The target was molybdopterin synthase sulfur carrier subunit from a Hyphomonadaceae bacterium.

Target sequence: MAQFNVEIELYGAFRDFQQSGNIMLRLPIGANLAAIKAEFIAALKSHDPEFDSEALVEVSAFADDCTILGANYSLAGDAKLAILPPVNGG

Starting antibody Fv, numbered sequentially along each chain: VH: QVQLQQSGPGLVKPSQTLSLTCTVAGGSVSSSDDPWSWIRQPAGKGLEWIGRIRYGRPTNYNPSLKSRVTISVDTSKNQFSLRLSSVTAEDTAVYYCARDLRLDFGTPPDEEVWGKGTTVTVSS VL: AIRMTQSPSSLSASVGDRVTITCQASQDVFFVVNWYQQKPGKAPKLLIYVTDNLDTGVPSRFSGSGFGTDFTFTISSLQPEDIATYYCQQLYDGTITFGQGTKLEIK

This is the structural model for those sequences.
């Protein structure tokens, strides 16, 4: 099964968990948003043992350079994505 | 700086295929990071996104048009094209090509660029 | 498909007025909503991306806010050159939908 590199750029509060500003994941072809999210949480916990913000991940959006990822997303190659926490007041 | 030149016929008969082409200058259609879109606007009405292509990535289409639309790239001519099959009078509109904004969620990486539009009339 | 409903459909205001346009999505689109200005005979122009970020060269009188389903676009002090039709746009899940537009006129 083909495996791909998935870079997740960290924005807002997520930058507190990794000073490099990103998290690198390995995921198989066809991985959906739920699989990406689960692997991202696992990687954050590995990088920061004090990580306790799974609820923030649940309300945050994953996006590529053009759109928000949703239920129809399926990993088809190496990807550069971002996680975007909610923003208040602009 | 990217510039877009639209070409294609302004008059199409019902049931035929509408074919429009957008030529890119100052950029490359084969860059996998650049999104290229078609958008249309019937006279006096709002904007309707038709679809978006990024070279080497899955093409995204408006679900309401997906059965009739194909967007493709010709790297040798540095062009991307729209084919809309089985047209009716309801497909009469101004058609725009565009390079969409690439999102950089800290700073914008580049500007969005639109073609000037092509008025297409579907009439016997 | 996600519908974006703008309010109002048309608006008339005086120079210097605060103008507010709202956009409601038929489902949660988080915060990736853009705003466009279109002047007669011209292609649309991006003003605001990702809810509240001004595009390069856009005057600071323009602003945006929102999350989830409810989004707001504001002109803090209307100028004569702001006569246009304004559109919101969502980019959720690989599809793009525009609102139906708000035509803004000066009294």
């Amino acid at each position: 099964m083909a495996q791909f590199n998935v870079e997740i750029e960290l924005y807002g509060a997520f930058r507190d968990f990794q000073q490099s500003g990103n998290i690198m994941l390995r995921l198989p072809i066809g991985a959906n948003l739920a699989a990406i999210k689960a692997e991202f949480i696992a990687a954050l916990k590995s990088h920061d043992p004090e990580f306790d913000s799974e609820a923030l991940v649940e309300v945050s959006a994953f996006a590529d350079d053009c759109t928000i990822l949703g239920a129809n997303y399926s990993l088809a190659g190496d990807a550069k994505l971002a996680i975007l926490p909610p923003v208040n007041g602009g | 700086q990217v510039q877009l030149q639209q070409s294609g016929p302004g008059l199409v008969k019902p049931s035929q295929t509408l074919s429009l082409t957008c030529t890119v200058a100052g950029g490359s259609v084969s860059s996998s990071d650049d999104p290229w879109s078609w958008i249309r606007q019937p006279a006096g009405k709002g904007l309707e996104w038709i679809g978006r292509i990024r070279y080497g990535r899955p093409t995204n289409y408006n679900p309401s048009l997906k059965s009739r639309v194909t967007i493709s790239v010709d790297t040798s001519k540095n062009q991307f094209s729209l084919r809309l099959s089985s047209v009716t009078a309801e497909d009469t509109a101004v058609y725009y090509c565009a390079r969409d904004l690439r999102l950089d969620f800290g700073t914008p990486p580049d500007e969005e660029v639109w073609g000037k539009g092509t008025t297409v009339t579907v009439s016997s | 498909a996600i519908r974006m409903t703008q309010s109002p459909s048309s608006l008339s205001a005086s120079v210097g007025d605060r103008v507010t346009i709202t956009c409601q999505a038929s489902q949660d689109v988080f915060f990736v909503v853009n705003w466009y200005q279109q002047k007669p005979g011209k292609a649309p122009k991006l003003l605001i991306y990702v809810t509240d970020n001004l595009d390069t060269g856009v005057p600071s009188r323009f602003s945006g806010s929102g999350f989830g389903t409810d989004f707001t676009f504001t002109i803090s002090s209307l100028q004569p050159e702001d006569i246009a039709t304004y559109y919101c746009q969502q980019l959720y899940d690989g599809t793009i939908t525009f609102g139906q537009g708000t035509k803004l006129e000066i009294k």

All structures and all effects on binding were computed, not measured.

The first design carried heavy L103F, in CDR-H3, and it underperformed the starting antibody in silico. The leucine had rested against target D65 and C66 while its backbone hydrogen-bonded to that of D65. With the larger phenylalanine the complex could not be modelled reliably, so the cause remained uncertain.

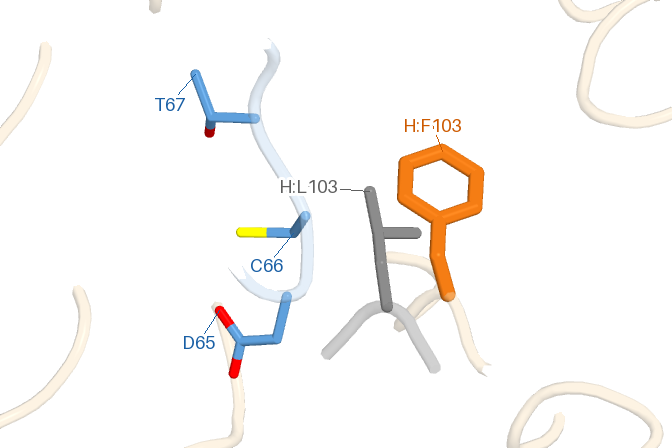
Heavy L103F beside target D65, C66 and T67, with the old side chain gray, the new one orange and the target blue. Dashes in these pictures mark polar contacts in a single prediction; the text counts only contacts that most of the models share.

Heavy R102E and L103S, combined with light F31L and T95I, were disfavored by the calculation. Heavy R102 had formed a salt bridge with target D65, next to heavy L103; light F31 had leaned on target L84, and light T95 had grazed target T67. A glutamate facing D65 would plausibly be repelled, but with four mutations and no dependable structure, none could be singled out.

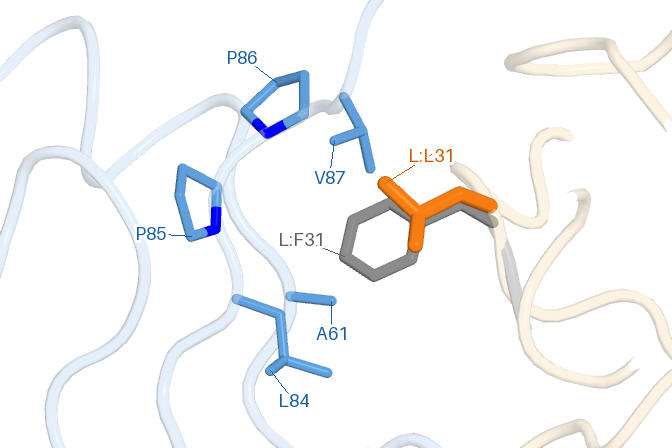
Light F31L, overlaid on the earlier pose, near target A61 and L84 to V87.

Heavy P35W, in CDR-H1, was predicted to be harmful. The compact proline had sat against target C66. Tryptophan may have been too bulky for that spot, although the model was too uncertain to show a clash.

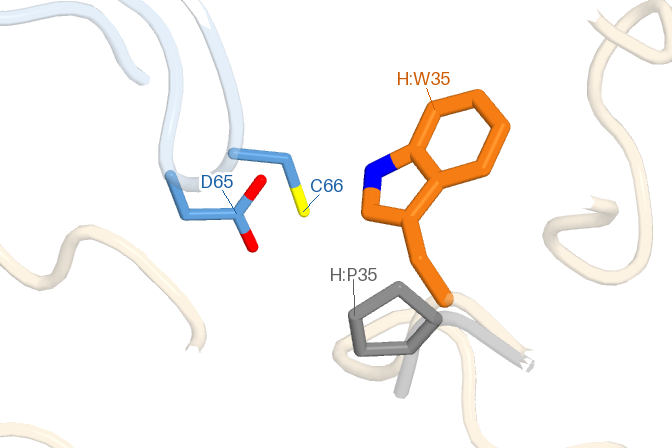
Heavy P35W, overlaid on the earlier pose, beside target D65 and C66.

The next design joined heavy R57Q and G106D to light F31G and D52Y; it outperformed the start in silico by a wide margin and became the working design. In CDR-H3, glycine had only brushed target Y11, whereas heavy D106 lay against it and formed a salt bridge with R15 on a target helix. Light Y52 made a glancing contact with target V87.

In exchange, heavy position 57 gave up its salt bridge to target D65, and light position 31 left target L84. Heavy R54 lost its pairing with target D64 and heavy L103 its packing on target C66, while heavy D33 no longer sat near the like charge of target D65. The new charge pair was a plausible source of the gain, but no mutation was tested alone.

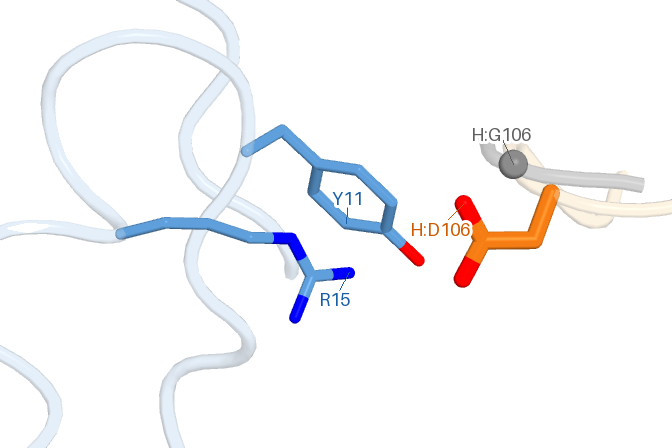
Heavy G106D with target Y11 and R15.

Light F30N, in CDR-L1, was expected to hurt. The ring had covered target S60, A61 and I68, and the smaller amide kept only A61 and I68. Backbone hydrogen bonds from light L91, D93 and G94 to target T67 also disappeared, suggesting that in this setting the ring helped seat the neighboring CDR-L3.

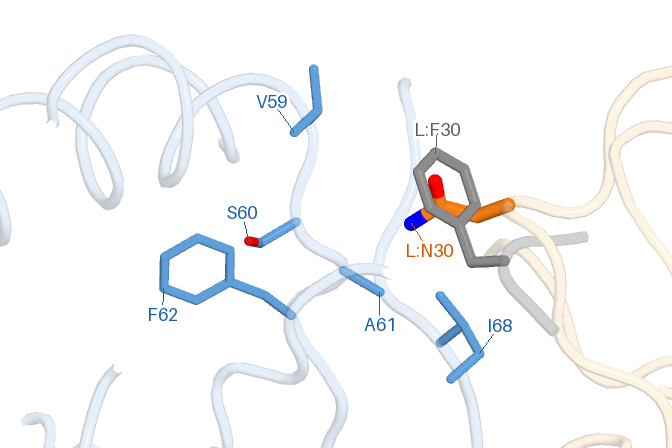
Light F30N near target V59 to F62 and I68.

The calculation favored heavy L101I, in CDR-H3, and it was carried forward. Both isomers merely skimmed target D65, so the contacts did not explain the gain. Isoleucine branches closer to the backbone and might have steadied the loop.

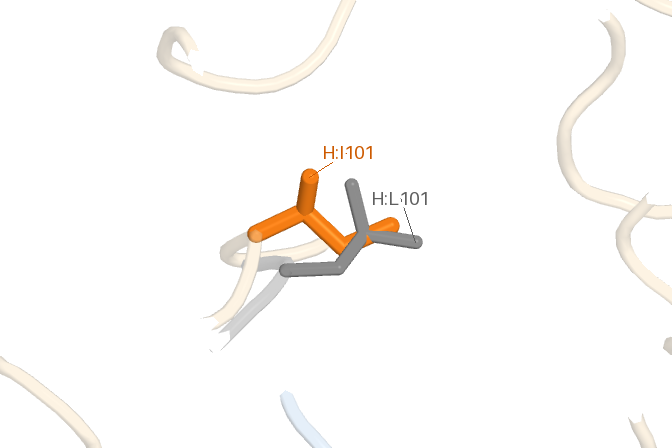
Heavy L101I, with no target residue near enough to draw.

Light D93S, in CDR-L3, was predicted to be very harmful. The aspartate residue had hydrogen-bonded through its backbone to target T67 and I68, made further bonds to the backbone of target G70, A71 and N72 and to the N72 side chain, and nestled against G70 and N72. The variant gave no trustworthy pose. Serine, shorter and uncharged, probably could not replace a carboxylate that accepted several hydrogen bonds from one loop.

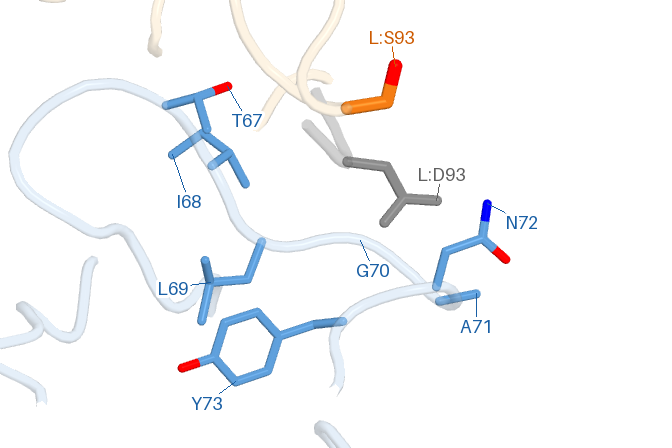
Light D93S beside the target loop from T67 to Y73.

A design with heavy P35S underperformed in silico. Serine kept only a faint touch on target C66, and packing was also lost between heavy R54 and target C66, heavy R102 and target D65, and light Y52 and target V87. Taken with the tryptophan result, this suggested that the site suited proline's modest size and rigidity.

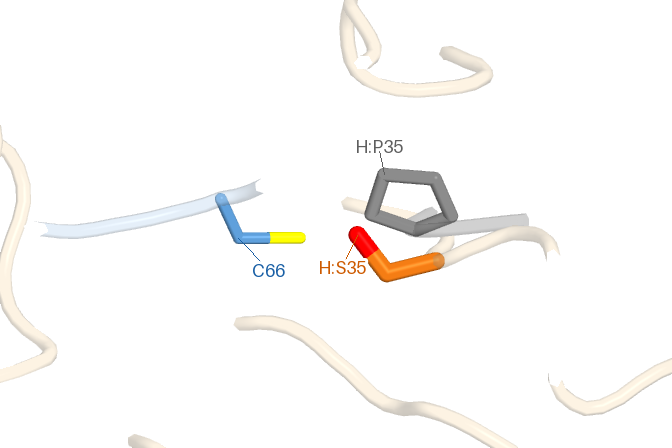
Heavy P35S next to target C66.

Heavy I101T and D106L, made together with light L91F and Y92F, were strongly disfavored by the calculation. Leucine could not preserve the salt bridge from heavy D106 to target R15, though it removed a like charge near target E9. Light L91 and Y92 had lined target T67, I68 and G70, while heavy I101 had scarcely met the target. Losing the charge pair may have mattered, but no reliable complex emerged to help apportion the damage.

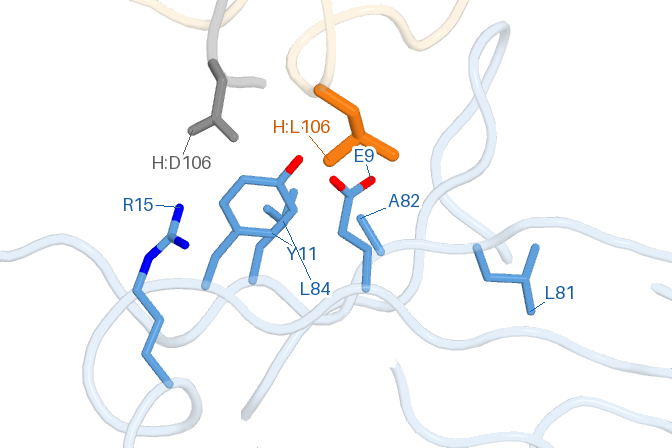
Heavy D106L, overlaid on the earlier pose, near target E9, Y11 and R15.

Heavy T107K, in CDR-H3, was expected to help and entered the working design. Neither threonine nor lysine held a lasting contact with the target, and heavy R54 lost its packing on target C66. The contacts thus offered no reason for the improvement.

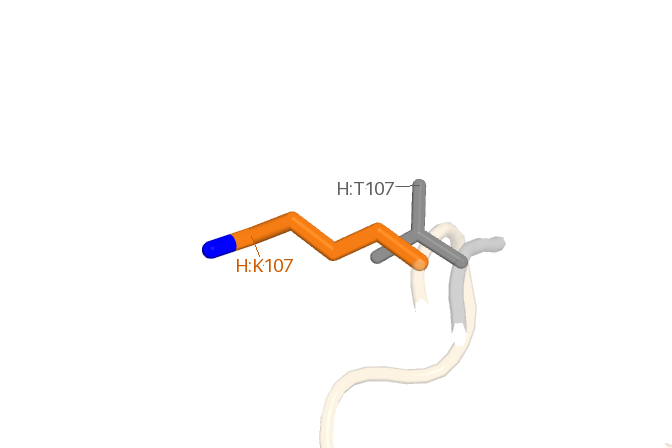
Heavy T107K, with no target residue in drawing range.

Light F30N was tried on this newer background and was again predicted to be harmful. Both side chains lay against target A61 and I68, so no lost partner accounted for it. The amide may simply have covered these nonpolar residues less well here.

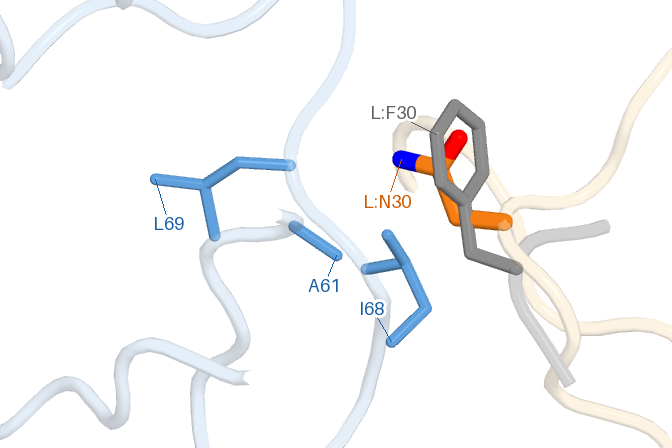
Light F30N with target A61, I68 and L69.

A design combining heavy I101L, R102K, L103F and D106G, all in CDR-H3, underperformed the working design in silico. Lysine retained the positive charge but not arginine's salt bridge to target D65. Glycine surrendered both the salt bridge to target R15 and a hydrogen bond to target Y11, and I101L undid an earlier gain. Heavy F103 kept the backbone bond to target D65 and added packing on C66, so the ring could be accommodated, and the lost polar contacts seemed a likelier cost.

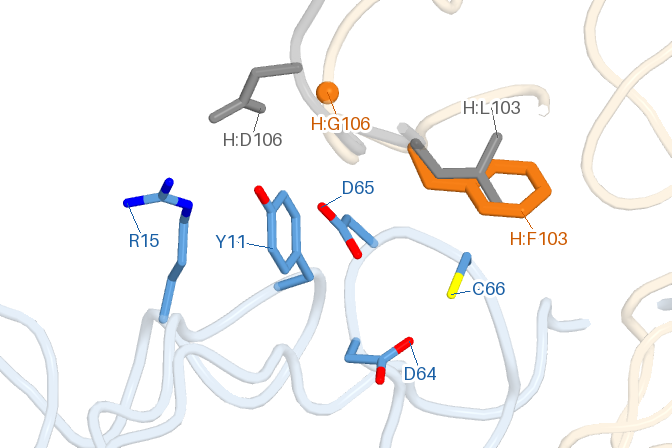
Heavy L103F and D106G with target Y11, R15 and D64 to C66.

Heavy D100P with light F30N and G31M was favored by the calculation, and all three were kept. Light N30 now lay against target A61 and L84 and hydrogen-bonded to the backbone of L84 and P85, which a phenylalanine side chain cannot do. Light M31 grazed target L84, and heavy P100, like the aspartate before it, had no steady partner on the target. Heavy L103 regained target C66, while light L91 and D93 lost backbone bonds to target T67 and light Y92 left target G70.

Since F30N alone had twice been disfavored, its value apparently depended on its companions. The methionine or the proline may have adjusted the loops so that the amide could reach the target backbone.

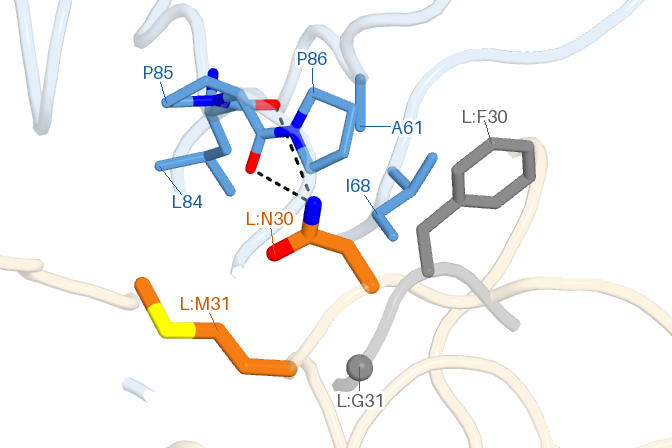
Light F30N and G31M near target A61, I68 and L84 to P86.

Heavy F105Y, along with light N30T, Y92D and T95Q, was expected to hurt badly. Heavy Y105 stayed on target Y11, A82 and L84 but lost A63, perhaps because a hydroxyl suited that nonpolar patch poorly. Light T30 lost the asparagine's packing and hydrogen bonds, light D92 only skirted target I68 where tyrosine had pressed on it, and light position 95 remained marginal. Several losses probably added up.

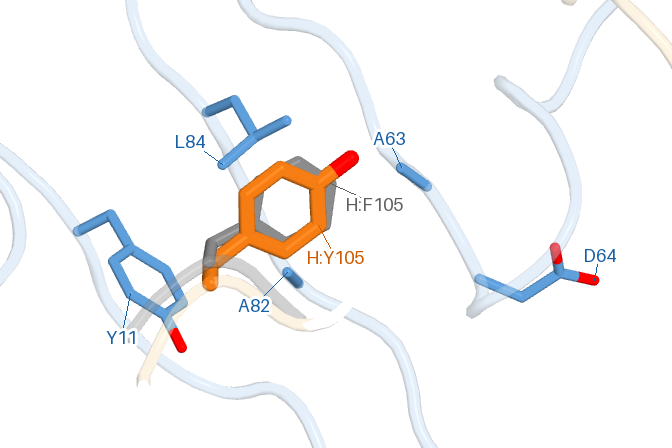
Heavy F105Y among target Y11, A63, D64, A82 and L84.

The calculation disfavored light L91Q, in CDR-L3. Glutamine kept the backbone pairing with target I68, moved its packing from target T67 to C66, and added hydrogen bonds to both; light D93 also regained its bond to T67. However, light N30 lost its packing on target A61 and L84 and its bond to the L84 backbone. New hydrogen bonds in one loop seemingly did not pay for the disturbance in another.

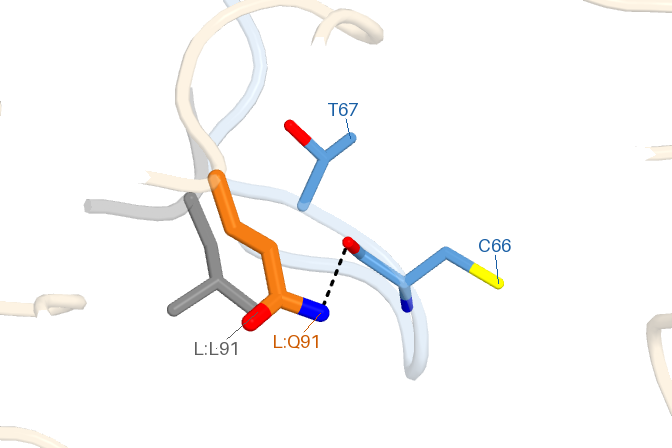
Light L91Q beside target C66 and T67.

With heavy Q57E and L103F plus light N30F and M31L, the design underperformed severely in silico. Heavy F103 extended its packing to target T67, light L31 settled on target L84, and light Y92 recovered target G70. Light F30 covered target S60 and A61 but forfeited the bonds to target L84 and P85, and heavy E57 lost glutamine's slight touch on target D78. Light F67 also left target V87, and light G94 lost its bond to target T67. Added nonpolar contact apparently failed to offset these losses, though no single mutation could be blamed.

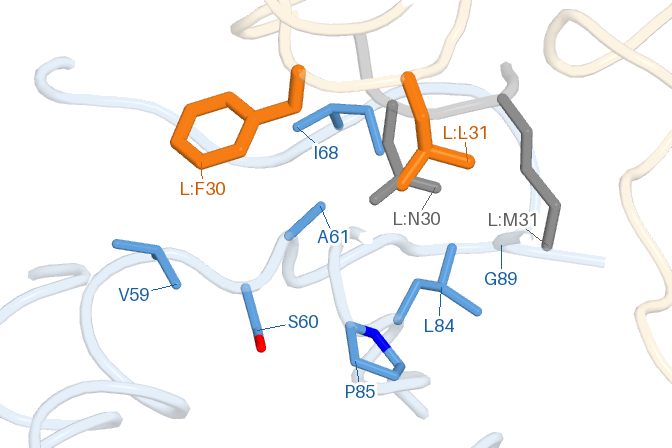
Light N30F and M31L near target S60, A61, I68, L84 and P85.

The best design overall therefore carried heavy R57Q, D100P, L101I, G106D and T107K, with light F30N, F31M and D52Y. It far outperformed the start in silico, and its interface was predicted with confidence.

Final sequence: VH: QVQLQQSGPGLVKPSQTLSLTCTVAGGSVSSSDDPWSWIRQPAGKGLEWIGRIRYGQPTNYNPSLKSRVTISVDTSKNQFSLRLSSVTAEDTAVYYCARPIRLDFDKPPDEEVWGKGTTVTVSS VL: AIRMTQSPSSLSASVGDRVTITCQASQDVNMVVNWYQQKPGKAPKLLIYVTYNLDTGVPSRFSGSGFGTDFTFTISSLQPEDIATYYCQQLYDGTITFGQGTKLEIK

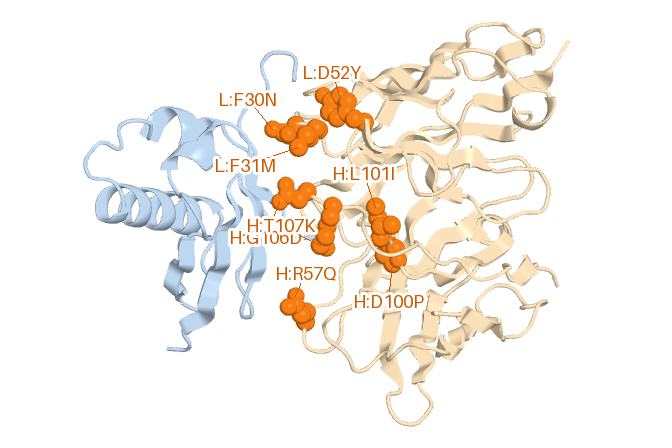
The whole final complex, with the target pale blue, the binder pale orange and side chains that differ from the start as orange spheres.

The predictions favored a binder that followed the target loop from D65 to N72 with both chains. Heavy R54 and R102 supplied arginines for target D65, heavy L103 paired with its backbone, and a compact proline at heavy 35 met target C66. Light V32, L91 and Y92 offered nonpolar surface to target T67 and I68, and an aspartate at light 93 bonded to the loop around target G70 and N72. Beside this loop, the preferred arrangement placed phenylalanine at heavy 105 on target Y11, A63, A82 and L84, and aspartate at heavy 106 opposite target R15. Isoleucine at heavy 101 and lysine at heavy 107 were favored despite little or no contact, whereas asparagine at light 30 was favored only alongside light M31 and heavy P100, where it reached the target backbone.

The predictions argued against tryptophan or serine at heavy 35, phenylalanine at heavy 103, glutamine at light 91 and especially serine at light 93. They also disfavored combinations that removed the salt bridges of heavy R102 or D106, or that traded the hydrogen bonds of light N30 for more hydrophobic bulk.